# Reading the mutations in a nanobody designed against a plasmid mobilization protein

Target, a plasmid mobilization protein (or one domain of it) from an unclassified Acidithiobacillus: MTNKTTTIRVRVTPVEQSVAQSKADACGLSLSAYIRSAIDGRLQEHRIAQVTSELVDLYVWLLKEDQAESARRVLAMTYRLKGDSQ

Starting nanobody: QVQLVESGGGVVQAGGSLRLSCAASGSSYRILQTAWYRQAPGNVRRLVAAIDSEYGITNYEDSVRGRFTISRDNAENTVSLQMNSLKPEDTAIYYCNVWEISDDYSDTYSSWGQGTQVTVSS

A model of the two together, with the target as the first chain:
């Protein structure tokens, strides 16, 4: 990590600011740390986490619809997509 | 593959409770889900309850929802089924089922216990 000696200014809507802050909080990061992580190319990890969350929601829905075999396939997709990193 | 040991079955009066346990040992594959199935005489084996290893999400057959609770003890690598308010229609052989994924995530495998009898008398 190097010293931070400059800033980037970006005009955002109040909703965008709130959403950005909420995303940073969910990661346990300050807003600036969250933004630096995104610049550093960690957005792929975030995209994977989002798709994983959607697959988990689908898994739950398939269980509620008594589609156990399909649910198992979706559960396996979460492992194949995410691996052991989390 | 994985070796499964079921316990806790038996005979109980209607309205009573039993706790089934399934202990998994052996194979180094990753367990994705552990489930309890049951098979009543003359019927097909049906899912009773399941719990996944990563998220802890539970699923229950409608007829047992609110009466049965599936739980997982990661330290002992066991999954339990607490069965309360038992009814004669719960009488069946209960089977533990473990669903695994290979280390490279390419293949999945299903393993079954030998079954434990639960009999609920009226």
């Amino acid at each position: 990590m190097t010293n931070k000696t400059t800033t980037i200014r970006v005009r955002v809507t109040p909703v965008e600011q709130s959403v950005a802050q909420s995303k940073a909080d969910a990661c346990g990061l300050s807003l600036s740390a969250y933004i630096r992580s995104a610049i550093d190319g960690r957005l792929q990890e975030h995209r994977i986490a989002q798709v994983t969350s959607e697959l988990v929601d689908l898994y739950v829905w398939l269980l509620k619809e008594d589609q156990a075999e399909s649910a198992r396939r979706v559960l396996a997709m979460t492992y194949r997509l995410k691996g052991d990193s989390q | 593959q994985v070796q499964l040991v079921e316990s806790g079955g038996g005979v109980v009066q209607a309205g009573g409770s039993l706790r089934l346990s399934c202990a998994a040992s052996g194979s180094s594959y990753r367990i994705l889900q552990t489930a309890w199935y049951r098979q009543a005489p003359g019927n097909v084996r049906r899912l009773v309850a399941a719990i996944d290893s990563e998220y802890g999400i539970t699923n229950y057959e409608d007829s047992v929802r609110g009466r049965f609770t599936i739980s997982r003890d990661n330290a002992e690598n066991t999954v339990s089924l607490q069965m309360n308010s038992l009814k004669p229609e719960d009488t069946a052989i209960y089977y533990c089922n473990v669903w695994e994924i290979s280390d490279d995530y390419s293949d999945t495998y299903s393993s079954w216990g030998q079954g434990t009898q639960v009999t609920v008398s009226s």

The site is mostly helical, spanning target residues Thr52 to Lys82, with Asp84 in an adjoining loop. Numbering runs sequentially along each chain and follows no antibody scheme. Every structure and outcome here is a computational prediction, and none comes from an assay. Each variant is compared with its parent, the best design up to that point.

## 1. R30F

Q: Binder Arg30, in CDR1, forms a salt bridge with target Asp84. Is the binder predicted to be weaker or stronger with R30F?

A: Neither, in the model, so the parent stays. Phe30 finds no lasting contact, which suggests that the salt bridge contributes little.

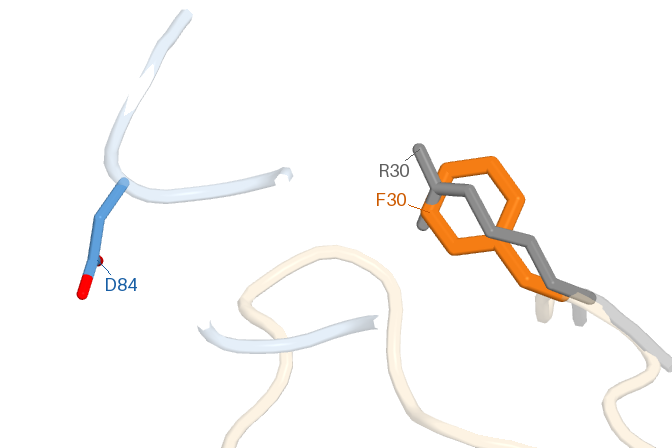
R30F near target Asp84, with the old side chain in gray, the new one in orange and target residues in blue. Here and below, any dashes link polar atoms that lie close in one sampled model; only those that persist from model to model count as bonds in the text.

## 2. E54R and Y105V

Q: Binder Glu54 (CDR2) contacts target Tyr79 and pairs with Lys82. Binder Tyr105 (CDR3) lies against target Tyr79, Arg80 and Gly83, hydrogen-bonding to Arg80 and Asp84. Is a variant with E54R and Y105V expected to bind better or worse?

A: Neither; predicted binding is about the same, and the parent stays. Arg54 trades the salt bridge for a hydrogen bond to the target's Thr78 backbone. Val105 still touches Tyr79 and keeps the backbone bond to Arg80. Both old side chains may be dispensable, or the effects may cancel.

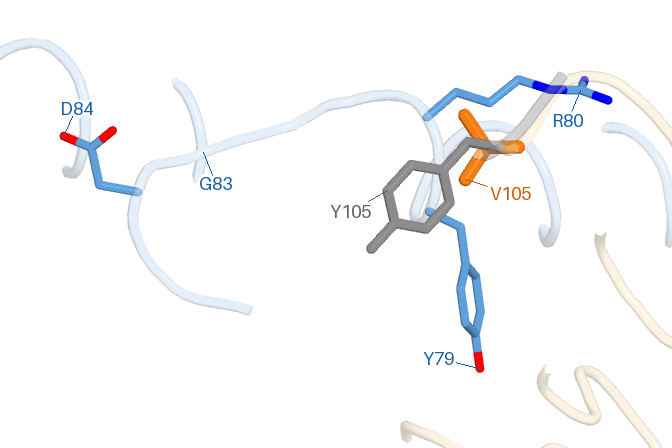
Y105V with target Tyr79, Arg80, Gly83 and Asp84.

## 3. Y105G

Q: Y105G removes the binder ring that meets target Tyr79, Arg80, Gly83 and Asp84. Does it improve, impair or maintain predicted binding?

A: It is predicted to improve binding, and this variant becomes the parent. Gly105 keeps only the backbone hydrogen bond to Arg80, while binder Asp103 gains a backbone bond to Tyr79. Glycine's flexibility may let CDR3 settle better against the helix.

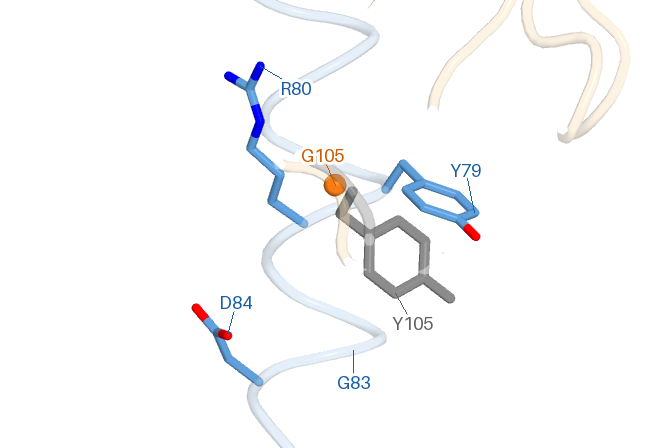
Y105G with target Tyr79, Arg80, Gly83 and Asp84.

## 4. D52F and I101L

Q: Binder Asp52 (CDR2) rests on target Tyr59 and Leu75, and binder Ile101 (CDR3) on Ala76 and Tyr79. Weaker or stronger with D52F and I101L?

A: Far weaker by prediction, and both are dropped. The model cannot place this variant reliably. A phenyl ring may be too large for the space Asp52 fills, though Leu101 could share the blame.

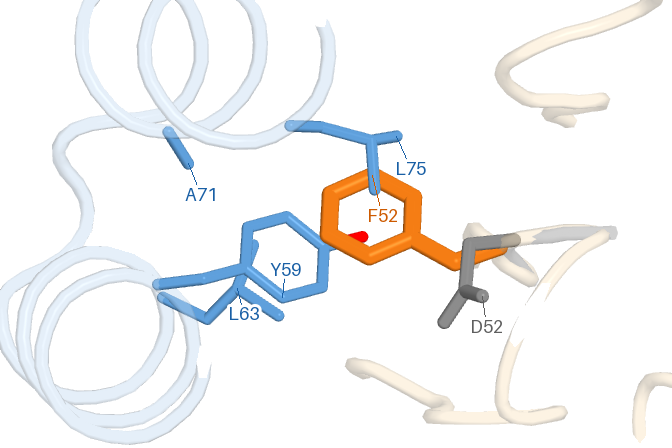
D52F laid onto the parent's pose, with target Tyr59, Leu63, Ala71 and Leu75.

## 5. W99F

Q: Binder Trp99, in CDR3, leans on target Arg72. Is a W99F variant expected to bind better or worse than the parent?

A: Better; predicted binding improves, and W99F is carried forward. Phe99 leans on the same arginine. The smaller ring may fit more easily, but the contacts alone do not explain the gain.

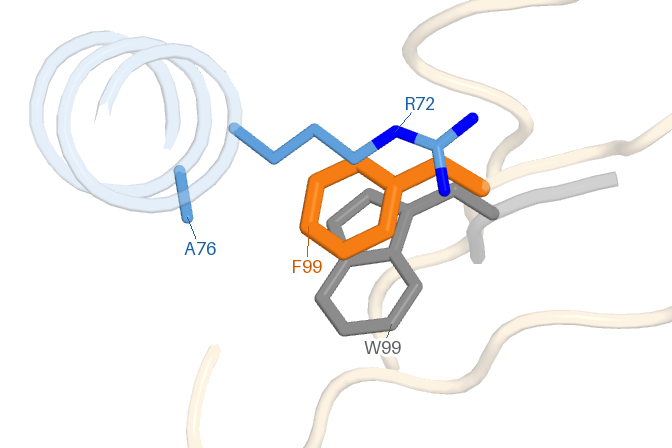
W99F with target Arg72 and Ala76.

## 6. L32I

Q: Binder Leu32, in CDR1, sits against target Leu75, Ala76 and Tyr79. What is the estimated effect of L32I?

A: It is expected to impair binding, so leucine stays. Ile32 touches the same three residues, but binder Ile101 and Asp103 lose their contacts with Tyr79 as Glu54 gains some. Branching closer to the backbone may shift how the loops meet this patch.

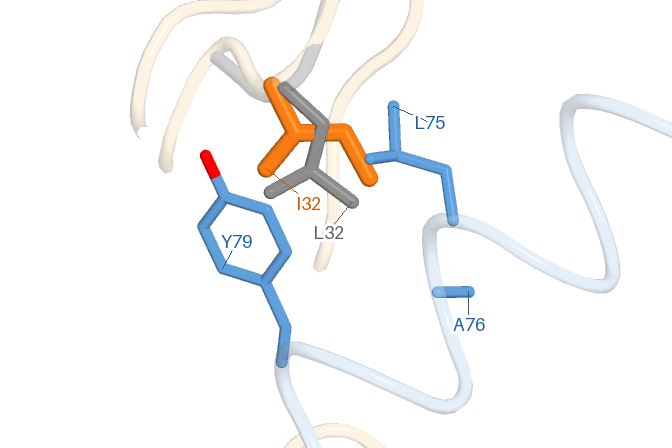
L32I with target Leu75, Ala76 and Tyr79.

## 7. D52I and I101Y

Q: Binder Asp52 meets target Tyr59 and Leu75, while binder Ile101 now meets Ala76, Tyr79 and Arg80. Weaker or stronger with D52I and I101Y?

A: Much weaker in the model, which finds no convincing binding arrangement. The parent stays. Asp52 has again given way to a larger hydrophobic residue, but tyrosine at 101 could also crowd the helix.

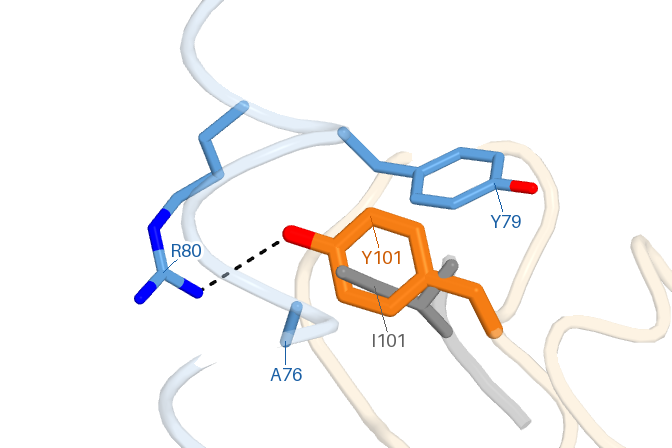
I101Y with target Ala76, Tyr79 and Arg80.

## 8. R30E and G105Y

Q: In this parent, binder Arg30 lies against target Tyr79 and hydrogen-bonds to it, and binder Gly105 makes its backbone bond to Arg80. Is R30E with G105Y better or worse?

A: Worse; predicted binding drops, and neither is kept. Glu30 touches Tyr79 without the hydrogen bond. Tyr105 adds packing on Arg80 and Gly83, but binder Asp103 loses its bond to Tyr79. This fits the earlier preference for glycine, although the charge reversal may also matter.

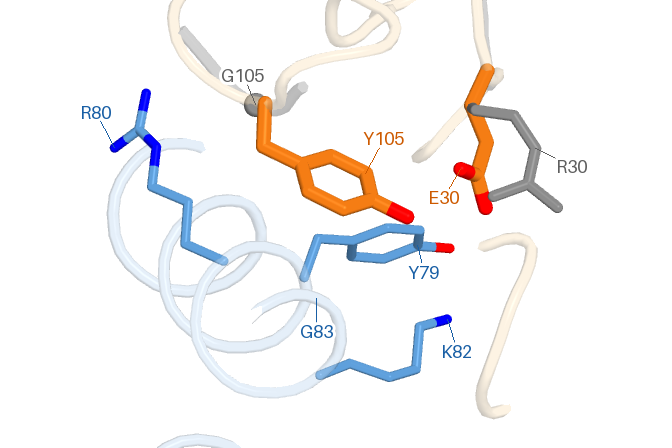
G105Y and R30E with target Tyr79, Arg80, Lys82 and Gly83.

## 9. E100L and D103R

Q: In CDR3, binder Glu100 has no persistent target contact, and Asp103 makes a backbone bond to target Tyr79. Do E100L and D103R improve, impair or maintain predicted binding?

A: They are predicted to improve it, and both enter the parent. Leu100 stays off the target and Arg103 keeps the same backbone bond, so the contacts offer no explanation. Removing two negative charges might change the loop's shape or electrostatics, but neither mutation can be credited alone.

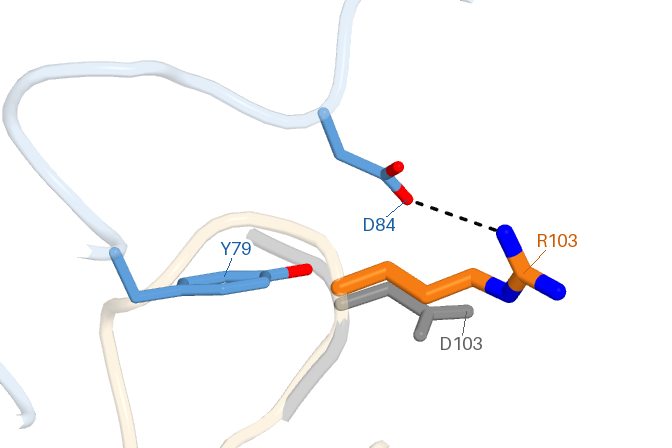
D103R with target Tyr79 and Asp84.

## 10. L32F and Q33R

Q: Binder Leu32 covers target Leu75, Ala76 and Tyr79, and its neighbor Gln33 hydrogen-bonds to target Tyr59 and Arg72. Weaker or stronger with L32F and Q33R?

A: Predicted to be far weaker, with no dependable model of the complex, so both are discarded. Two larger side chains may overfill the middle of the interface, and Arg33 would bring a positive charge close to Arg72.

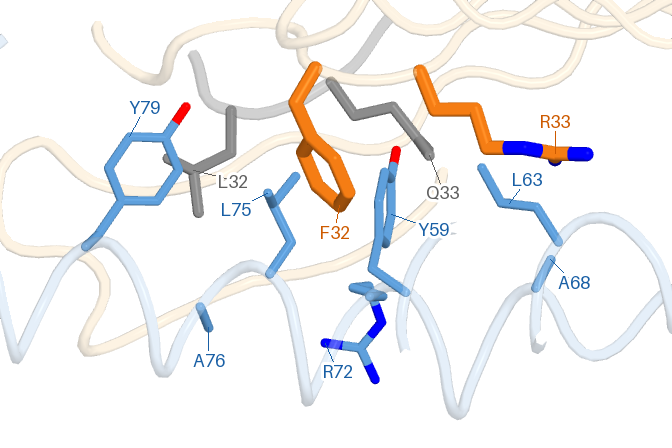
L32F and Q33R with target Tyr59, Leu63, Ala68, Arg72, Leu75, Ala76 and Tyr79.

## 11. D52S and Y55V

Q: In CDR2, binder Asp52 touches target Tyr59 and Leu75, and binder Tyr55 touches Val56, Leu75 and Thr78. Is a variant with D52S and Y55V expected to bind better or worse?

A: Worse, the model predicts, and the parent stays. Ser52 keeps its contacts and adds a hydrogen bond to Tyr59. Val55 picks up Tyr59 but no longer reaches Thr78. Losing the broad ring may outweigh the new bond, or the aspartate may itself be needed.

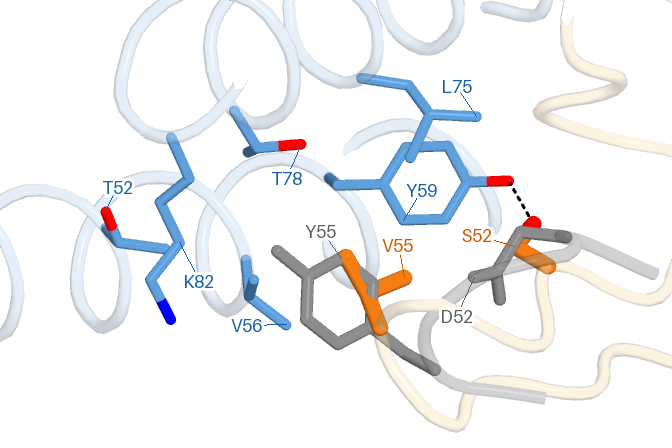
Y55V and D52S with target Thr52, Val56, Tyr59, Leu75, Thr78 and Lys82.

## 12. Q33F and S102D

Q: Binder Gln33 hydrogen-bonds to target Tyr59 and Arg72, while binder Ser102 (CDR3) only grazes Tyr79. What is the estimate for Q33F with S102D?

A: The pair is predicted to impair binding severely and is dropped. Phe33 nestles among Tyr59, Leu63, Arg72 and Leu75 but cannot make glutamine's hydrogen bonds. Asp102 remains peripheral. The lost bonds are the likelier cause, though the added charge is not tested separately.

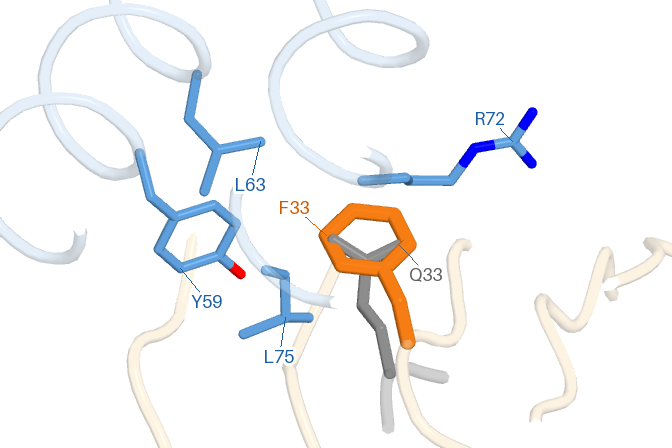
Q33F with target Tyr59, Leu63, Arg72 and Leu75.

## 13. R103D and G105Y

Q: Binder Arg103 and Gly105 make backbone bonds to target Tyr79 and Arg80, respectively. Weaker or stronger with R103D and G105Y, which restore the starting residues?

A: Weaker, as computed, so the parent stays. Asp103 loses steady contact with the target. Tyr105 keeps its backbone bond and packs against Tyr79 and Arg80, while binder Ile101 lets go of Ala76. The ring may again displace the loop, but the two effects cannot be separated.

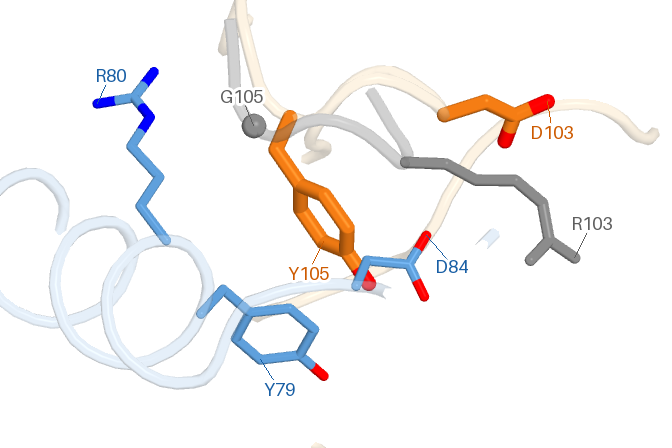
G105Y and R103D with target Tyr79, Arg80 and Asp84.

## 14. L32I and N59F

Q: Binder Leu32 contacts target Leu75, Ala76 and Tyr79, and binder Asn59 (CDR2) contacts Leu63. Is L32I with N59F better or worse than the parent?

A: Worse; modelled binding drops, and neither is kept. Ile32 retains its partners and Phe59 reaches target Lys64 as well as Leu63, but binder Arg103 loses its bond to Tyr79. L32I was already unfavorable alone, so this says little about Phe59.

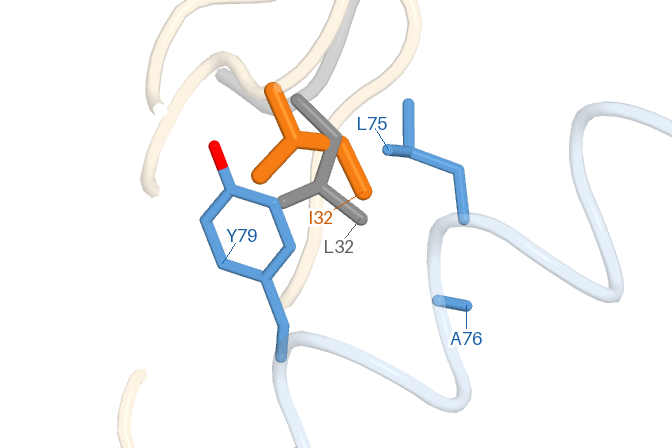
L32I with target Leu75, Ala76 and Tyr79.

## 15. I101L and G105E

Q: Binder Ile101 rests on target Ala76 and Tyr79, and binder Gly105 bonds to Arg80 through its backbone. Do I101L and G105E improve, impair or maintain predicted binding?

A: They are expected to impair it, and the parent stays. Leu101 misses Ala76. Glu105 keeps the backbone bond and lies against Arg80 without forming a salt bridge, while binder Arg103 loses its bond to Tyr79. Either mutation could be unsettling CDR3.

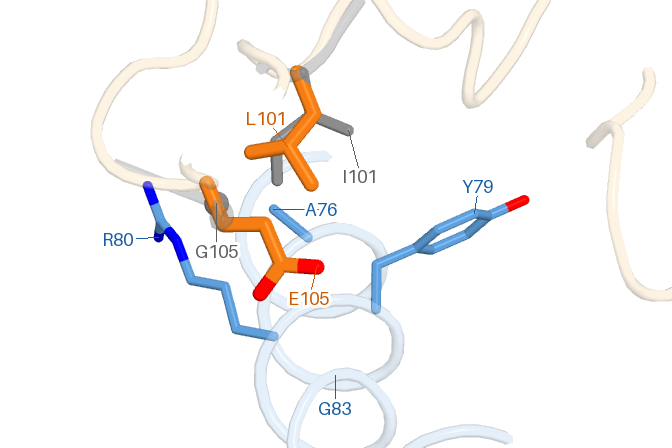
G105E and I101L with target Ala76, Tyr79, Arg80 and Gly83.

## 16. L32V

Q: Binder Leu32 spans target Leu75, Ala76 and Tyr79. Weaker or stronger with L32V?

A: Far weaker by prediction, so leucine stays. Val32 no longer touches Ala76, and binder Arg103 loses its bond to Tyr79. Valine branches early like isoleucine and is also shorter, so it probably leaves the patch underfilled.

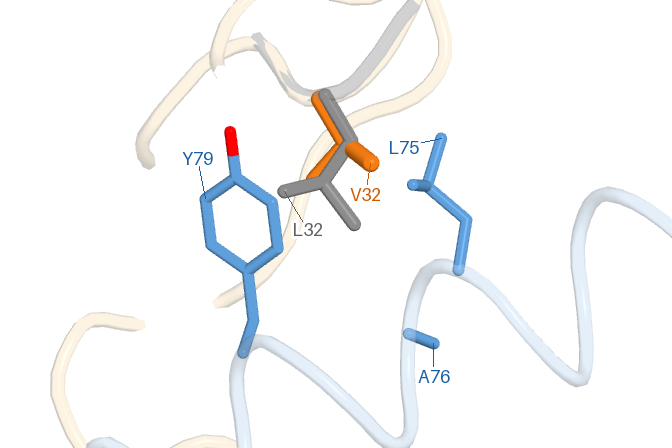
L32V with target Leu75, Ala76 and Tyr79.

## What the target wants from a binder

The best design carries W99F, E100L, D103R and Y105G: QVQLVESGGGVVQAGGSLRLSCAASGSSYRILQTAWYRQAPGNVRRLVAAIDSEYGITNYEDSVRGRFTISRDNAENTVSLQMNSLKPEDTAIYYCNVFLISRDGSDTYSSWGQGTQVTVSS

It is predicted to bind far better than the starting nanobody, with moderate confidence in the modelled interface.

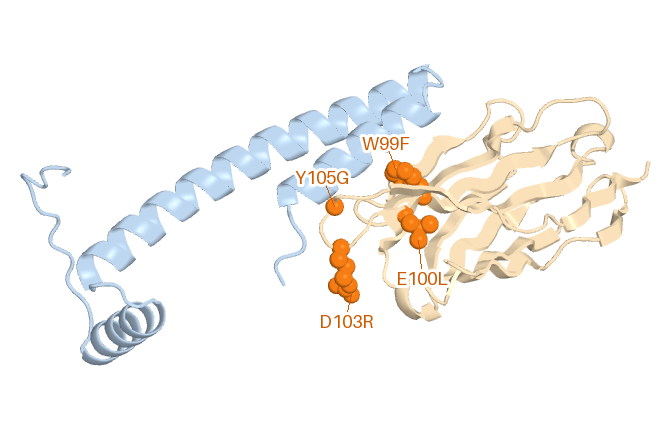
The final complex, with the target in pale blue, the binder in pale orange and side chains that differ from the start as orange spheres.

The predictions favor close-fitting hydrophobic cover for target Leu75, Ala76 and Tyr79, supplied by binder Leu32 with help from Ile101. Position 32 is the clearest case, since even isoleucine or valine does worse than leucine. Target Tyr59 and Arg72 appear to want a polar partner, binder Gln33, with Asn97 also bonding to Arg72. In CDR2, the predictions favor keeping the compact Asp52 and the aromatic Tyr55 against Leu75. The evidence for positions 33, 52, 55 and 101 comes only from paired mutations.

In CDR3, the models prefer phenylalanine to tryptophan at 99, glycine at 105, and Leu100 together with Arg103, with backbone hydrogen bonds holding target Tyr79 and Arg80. The salt bridges from binder positions 30 and 54 seem less important. The predictions argue against early-branching residues at 32, bulkier replacements at 33 or 52, and a large side chain at 105 added for the sake of extra contacts.